THEM4 is an acyl-coenzyme A thioesterase, an enzyme that hydrolyses fatty acyl-CoA. The site considered here spans its N-terminal strand and neighbouring helices, a surface that mixes hydrophobic and acidic side chains. The binder is a nanobody, and residues are numbered sequentially along each chain, not by an antibody scheme.

Target sequence: MTAEFTVKPAHQGAPGLAHGGVLATALDETLGSLNWLLRTIAVTGRLETDFVRPVPVDTVLHLDARITAVHGRKIYSTATGRIGGPEGPVAVRADALFIEVKVDHFIENGRPAEIQAAMADPDQVKRARAFEVNP

Starting nanobody: QVQLQESGGGLVQAGGSLRLSCAASGRPGNATRAAWFRQTPGKEREFVAAILYIIWTTLYADSVKGRLTISRGNAKNTVSLQMNVLKPDDTAVYYCAAIPNRVLAERDYWGQGTQVTVSS

This is the structural model for those sequences.
């Protein structure tokens, strides 16, 4: 799976540069999207991020993300982010561990009324499997 | 209740372009993601593209990399898919989805679909 994260001025930490925490958020969302596209409910157990090069504001970060291993409820994933085009220099890397959980995890630890309202909607078309591993 | 309606499908020659649109009605404000999927007869729905509204991130399947662009539409509560350099293999029914969060997959909202046919 590929992704494009556009760095806006609101994303800066140091002047003119993307905030490291914002880059980590984009990586976590990109990697986590592999799980829900595979119909897997999972939460981030660990996110390891290497900041290799500065990412300027108004830059498009080109991400490639894949699942590397699945072991029981553990899902391991990796991403590489490039600047200066999709074949440009590496600016960030991430490795992630996701843990498969059941929806009850969010009922016990989240806001139950909002979860129950979302689950009660009768008009949902059942989600089909969207793709094989690594779309 | 959220209702989704796709539009902009049709017949186009290979190398041509189409712009699909998806309009949401009801209570779509909880959706943090919108996506396009496609389906050919006898196959499962295939992921095409998604937009993550909060983090300004777009996602693409490898098969459409560099040819398709997902974006917010011009009208309120719309999402668009700009499709360029179309190939016969892009022929499918295209569905939009509104995805409130990544943990409640059974709660995804789907449109009825729009046919895209690419002729050689």

All structures and binding effects described here are computed, not measured. At the start, the nanobody's CDR2 pairs its backbone with the target's strand, Arg33 of CDR1 forms a salt bridge with target Glu29, and CDR3 reaches target Asp28, Trp36 and Phe106. Each mutant is built on, and compared with, the best design so far, called the incumbent.

## Position 57

Replacing threonine 57 with isoleucine is predicted to improve binding. In CDR2, Thr57 rests against target Phe5. Isoleucine keeps that contact and extends to target Ala26 and Glu29, with small adjustments among its neighbours. A larger, wholly nonpolar branch probably fills this space between strand and helix better than a hydroxyl does. This mutant becomes the incumbent.

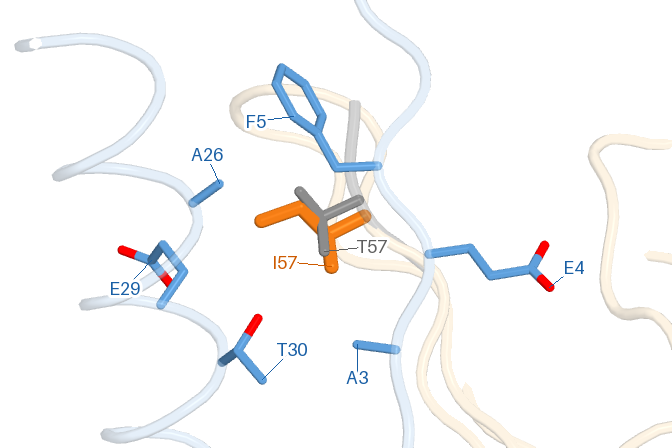
Threonine 57 to isoleucine near target Phe5, Ala26 and Glu29, with the old side chain gray, the new one orange and target residues blue. Dashes in these pictures mark polar contacts in a single prediction; the text follows the consensus of the predictions, so the two can differ.

## Position 107

With arginine 107 changed to glutamine, predicted binding is essentially unchanged. The CDR3 arginine lies against target Asp121, whereas glutamine only grazes target Arg127 in a shifted pose. The positive charge appears dispensable, and the incumbent stays.

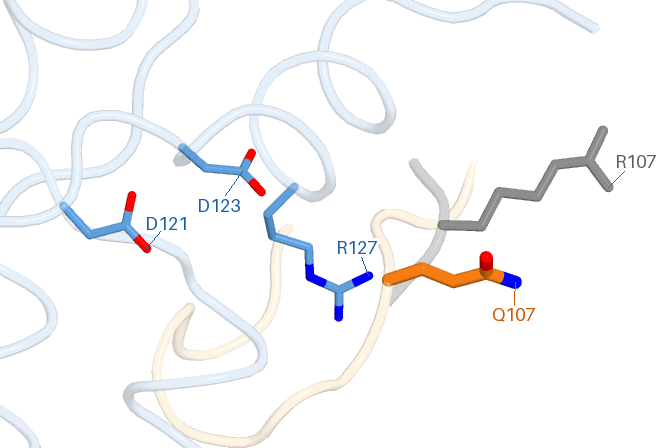
Arginine 107 to glutamine, with target Asp121 and Arg127.

## Position 102

Changing arginine 102 to tyrosine reduces predicted binding. This CDR3 arginine forms salt bridges with target Asp28 and Glu29. Tyrosine instead leans on target Trp36, and the nanobody moves. Aromatic contact seems a poor exchange for charge pairing at this acidic patch, so arginine is retained.

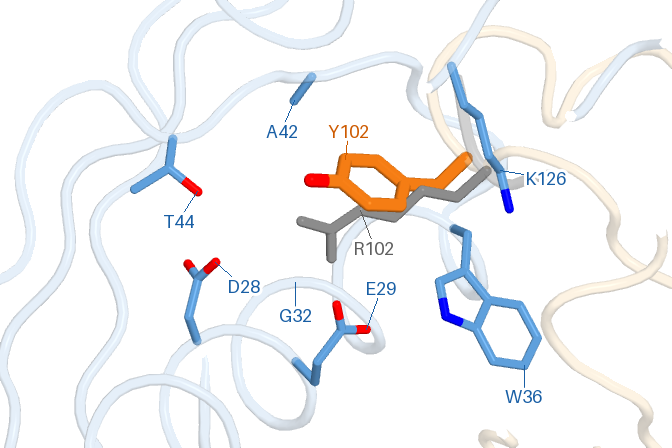
Arginine 102 to tyrosine, with target Asp28, Glu29 and Trp36.

## Position 55

Isoleucine 55 to valine is predicted to impair binding. The CDR2 isoleucine sits against target Phe5, Thr25 and Ala26, while valine, one carbon smaller, scarcely reaches the surface. The pose shifts, and target Glu29 loses its contacts with nanobody Ile54, Ile57 and Arg102. Valine is probably too short to seat the loop, and it is discarded.

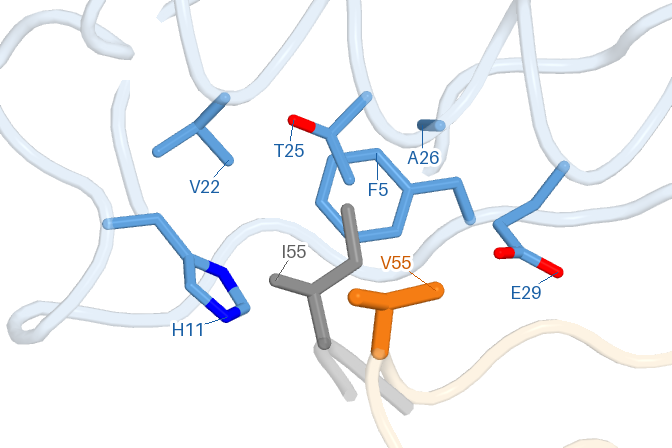
Isoleucine 55 to valine, with target Phe5, Thr25, Ala26 and Glu29.

## Position 108

Aspartate 108 to tyrosine leaves predicted binding about the same. The CDR3 aspartate has no stable target contact, and tyrosine merely brushes target Trp36. In the altered pose, nanobody Phe47 and Leu59 meet Trp36 and Glu44 pairs with target Arg39, while Ile54 leaves target Glu29. These changes bring no net benefit, and the incumbent stands.

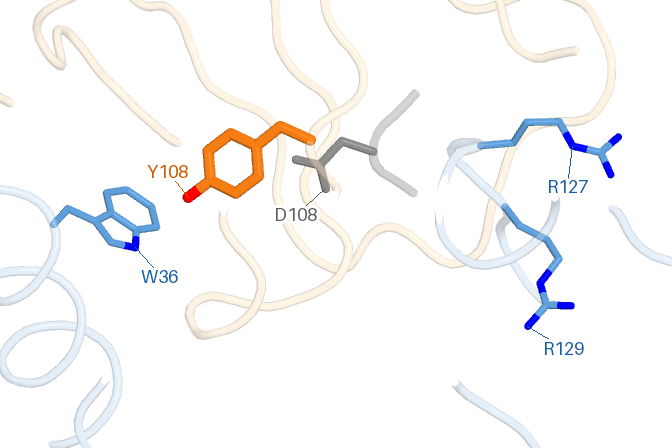
Aspartate 108 to tyrosine, with target Trp36, Arg127 and Arg129.

## Position 104

Predicted binding is little changed by replacing leucine 104 with tyrosine. This CDR3 position trades contact with target Phe106 for contact with target Ile107. The nanobody shifts, and its Arg102 loses the salt bridges to target Asp28 and Glu29. The contacts do not explain why that loss costs so little. Tyrosine is not adopted.

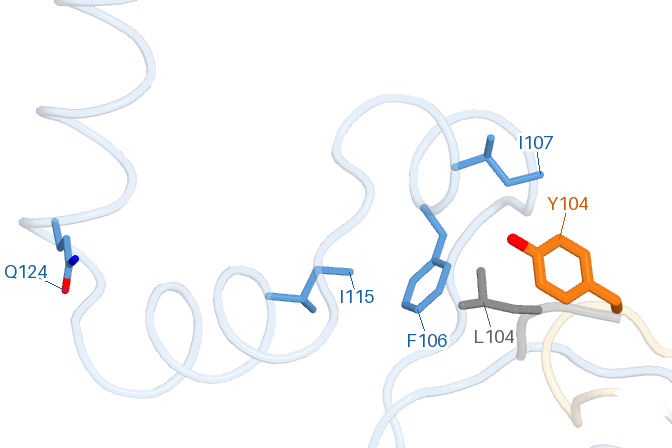
Leucine 104 to tyrosine, with target Phe106 and Ile107.

## Position 107 revisited

Arginine 107 to proline is predicted to impair binding. Contact with target Asp121 gives way to contact with target Trp36 as the pose changes. Since glutamine is tolerated, lost charge is an unlikely cause; proline's rigid backbone may instead distort CDR3. The incumbent is kept.

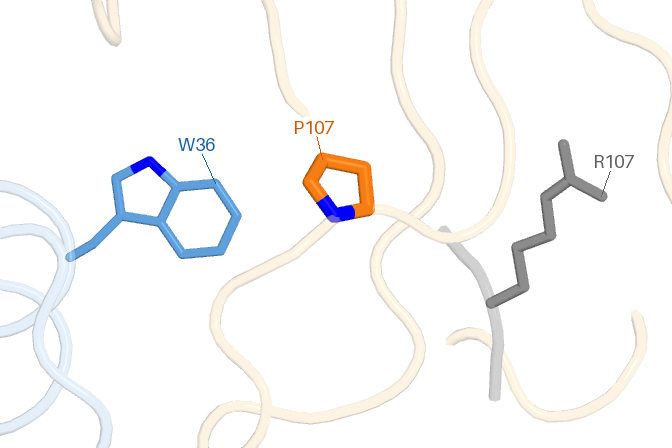
Arginine 107 to proline beside target Trp36, with the old binder laid onto the new pose.

## Positions 58 and 104

Together, threonine 58 to leucine and leucine 104 to phenylalanine improve predicted binding. In CDR2, Leu58 keeps the backbone pairing with target Glu4 but gives up threonine's side-chain hydrogen bond. In CDR3, Phe104 lies against target Val103, Ala118 and Met119, where leucine met target Phe106. Nanobody Arg102 loses its salt bridge to target Asp28.

The ring plausibly suits this hydrophobic patch, but neither replacement is tested alone, so neither can take the credit. Both pass into the new incumbent.

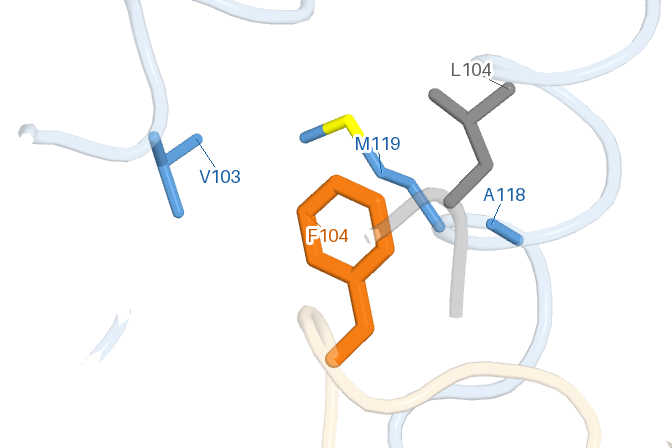
Leucine 104 to phenylalanine near target Val103, Ala118 and Met119, with the old binder laid onto the new pose.

## Position 59

When leucine 59 becomes isoleucine, predicted binding is reduced. The CDR2 leucine covers target Met1 and Ala3; isoleucine keeps Met1 but exchanges Ala3 for Ser33. The pose shifts, restoring nanobody Arg102's bridge to target Asp28 but pulling Arg102 off target Trp36 and nanobody Phe47 off target Leu37. Branching close to the backbone may fit poorly beside the target's strand. Leucine remains.

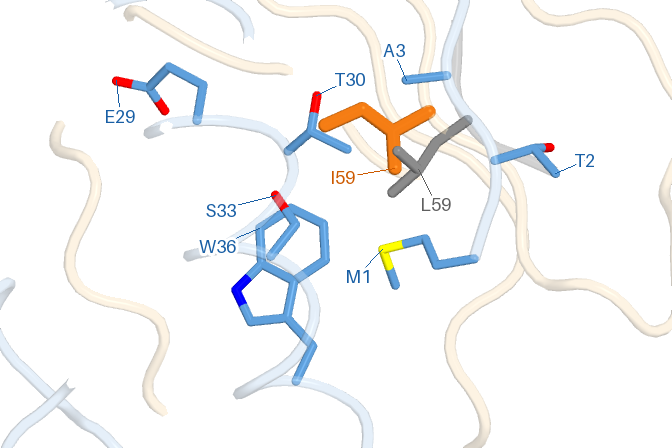
Leucine 59 to isoleucine, with target Met1, Ala3 and Ser33.

## Position 32

Threonine 32 to histidine is predicted to impair binding. The CDR1 threonine makes no lasting target contact, and histidine only skims target Glu29. As the nanobody moves, its Arg102 leaves target Trp36 and its Phe104 leaves target Val103. The bulkier ring may disturb CDR3 while offering little in return, and it is not kept.

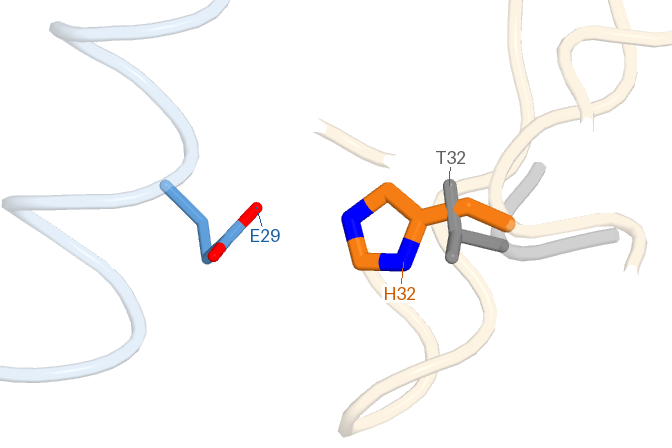
Threonine 32 to histidine beside target Glu29.

## Position 55 revisited

Changing isoleucine 55 to leucine improves predicted binding. Leucine preserves the contacts with target Phe5, Thr25 and Ala26 and adds His11 and Val22. Elsewhere, nanobody Phe37 gains target Trp36, while Ile57 loses target Glu29. Taken with valine, this suggests that the pocket rewards reach: leucine is the same size as isoleucine but branches farther from the backbone. This mutant becomes the incumbent.

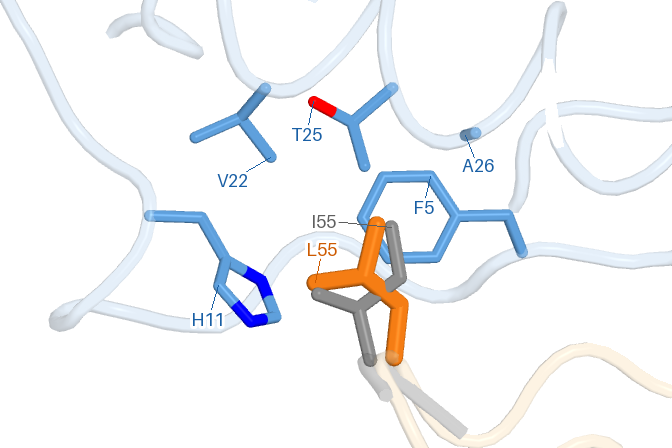
Isoleucine 55 to leucine, with target Phe5, His11, Val22, Thr25 and Ala26.

## Positions 32 and 106

Combining threonine 32 to histidine with glutamate 106 to leucine reduces predicted binding. His32 now hydrogen-bonds to target Glu29, but in CDR3 Leu106 loses glutamate's contact with target Gln124, and Arg102 again leaves target Trp36. Histidine was unfavorable alone in an earlier incumbent, so the leucine's share is uncertain. Neither replacement is carried forward.

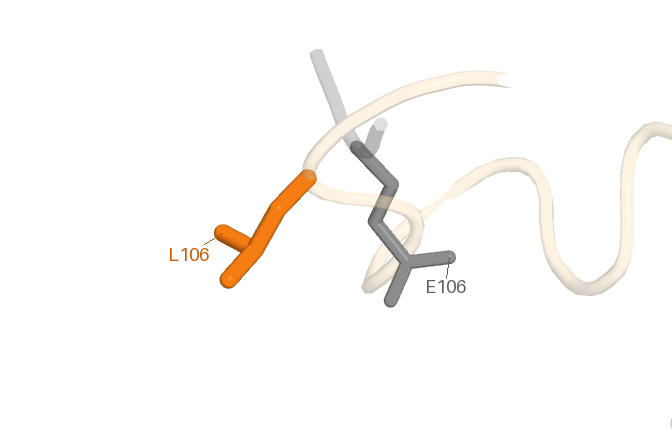
Glutamate 106 to leucine, with the old binder laid onto the new pose and no target residue close enough to draw.

## Position 100

Proline 100 to phenylalanine makes no appreciable difference to predicted binding. Neither residue at this CDR3 position holds a contact with the target, so the added hydrophobic surface apparently goes unused. Nanobody Phe47 gains a backbone hydrogen bond to target Glu132, and Arg102 loses target Trp36. The incumbent is unchanged.

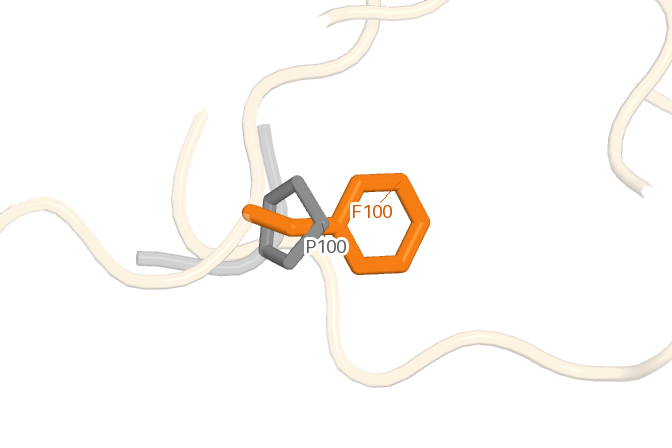
Proline 100 to phenylalanine, with no target residue close enough to draw.

## Another side chain at 107

Predicted binding is reduced when arginine 107 becomes tryptophan. In this incumbent the arginine lies near the like-charged target Arg127. Tryptophan removes that pairing and settles on target Trp36, but the pose shifts and nanobody Arg102 loses its own contact with Trp36. As with proline, drawing this position toward Trp36 may misplace the loop. Arginine stays.

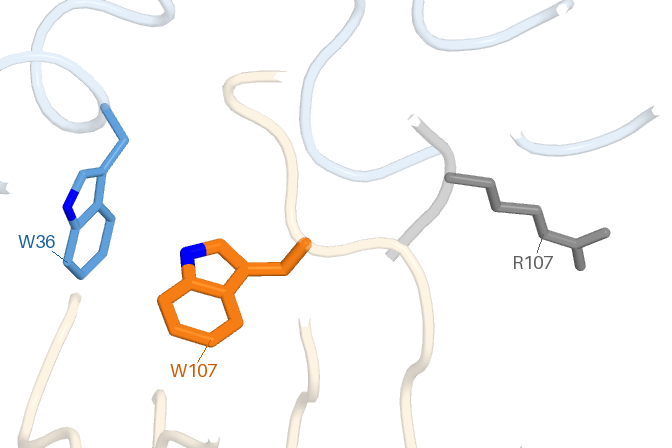
Arginine 107 to tryptophan beside target Trp36, with the old binder laid onto the new pose.

## Position 52

Leucine 52 to phenylalanine is predicted to impair binding severely. Both side chains lie against target Glu29 from CDR2, but with phenylalanine, nanobody Arg33 loses target Trp36, Ile54 loses Glu29, and Leu55 loses His11. Renewed contacts from nanobody Arg102 to target Asp28 and from Ile57 to Glu29 do not compensate. The ring probably crowds the centre of the interface, although the contacts alone do not account for so large an effect. Leucine is retained.

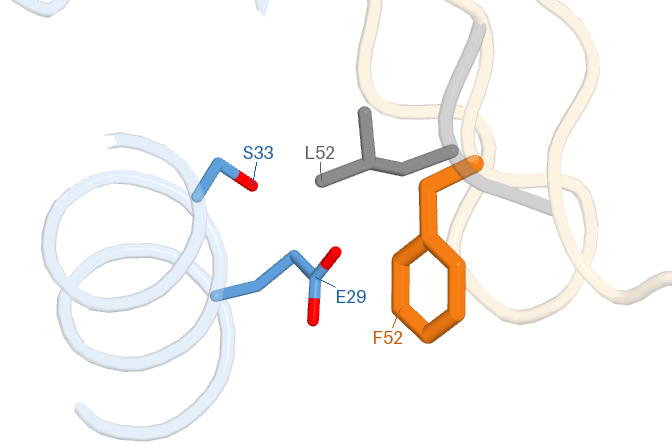
Leucine 52 to phenylalanine, with target Glu29 and Ser33.

## The resulting design

The best design carries threonine 57 to isoleucine, threonine 58 to leucine, leucine 104 to phenylalanine and isoleucine 55 to leucine. Its predicted binding is far better than that of the starting nanobody, and its interface is modelled with confidence.

Final nanobody: QVQLQESGGGLVQAGGSLRLSCAASGRPGNATRAAWFRQTPGKEREFVAAILYILWILLYADSVKGRLTISRGNAKNTVSLQMNVLKPDDTAVYYCAAIPNRVFAERDYWGQGTQVTVSS

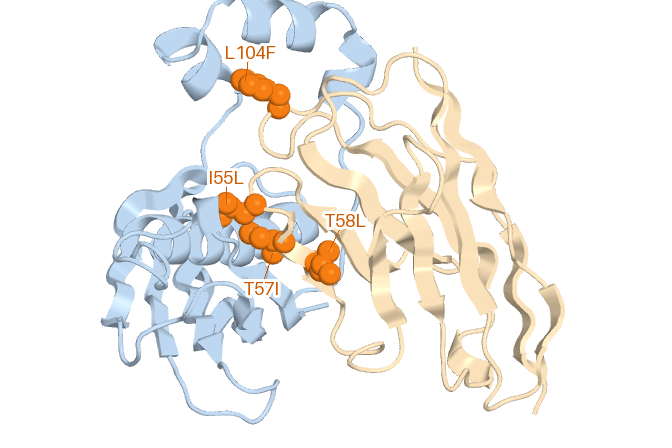
The whole final complex, with the target pale blue, the binder pale orange and side chains that differ from the start as orange spheres.

## What the target asks of a binder

The predictions favor a CDR2 that pairs its backbone with target Thr2 and Glu4 and presents well-fitted aliphatic side chains. Leu55 reaches into the pocket lined by target Phe5, His11, Val22, Thr25 and Ala26, with Ile57 alongside. Leucine is also preferred at nanobody position 59, over target Met1 and Ala3, and at 52, against target Glu29.

Positive charge suits that glutamate, which pairs with nanobody Arg33 and Arg102, while Phe37, Phe47 and Ile99 gather around target Trp36. Nanobody Phe104 finishes against target Phe106, Ile115 and Ala118, though its predicted benefit is shown only in combination with Leu58.

The predictions disfavor a shorter side chain at nanobody position 55, phenylalanine at 52, isoleucine at 59, histidine at 32, tyrosine in place of Arg102, and proline or tryptophan at 107. Aromatic rings at 100 and 108, which hardly reach the target, bring no predicted gain.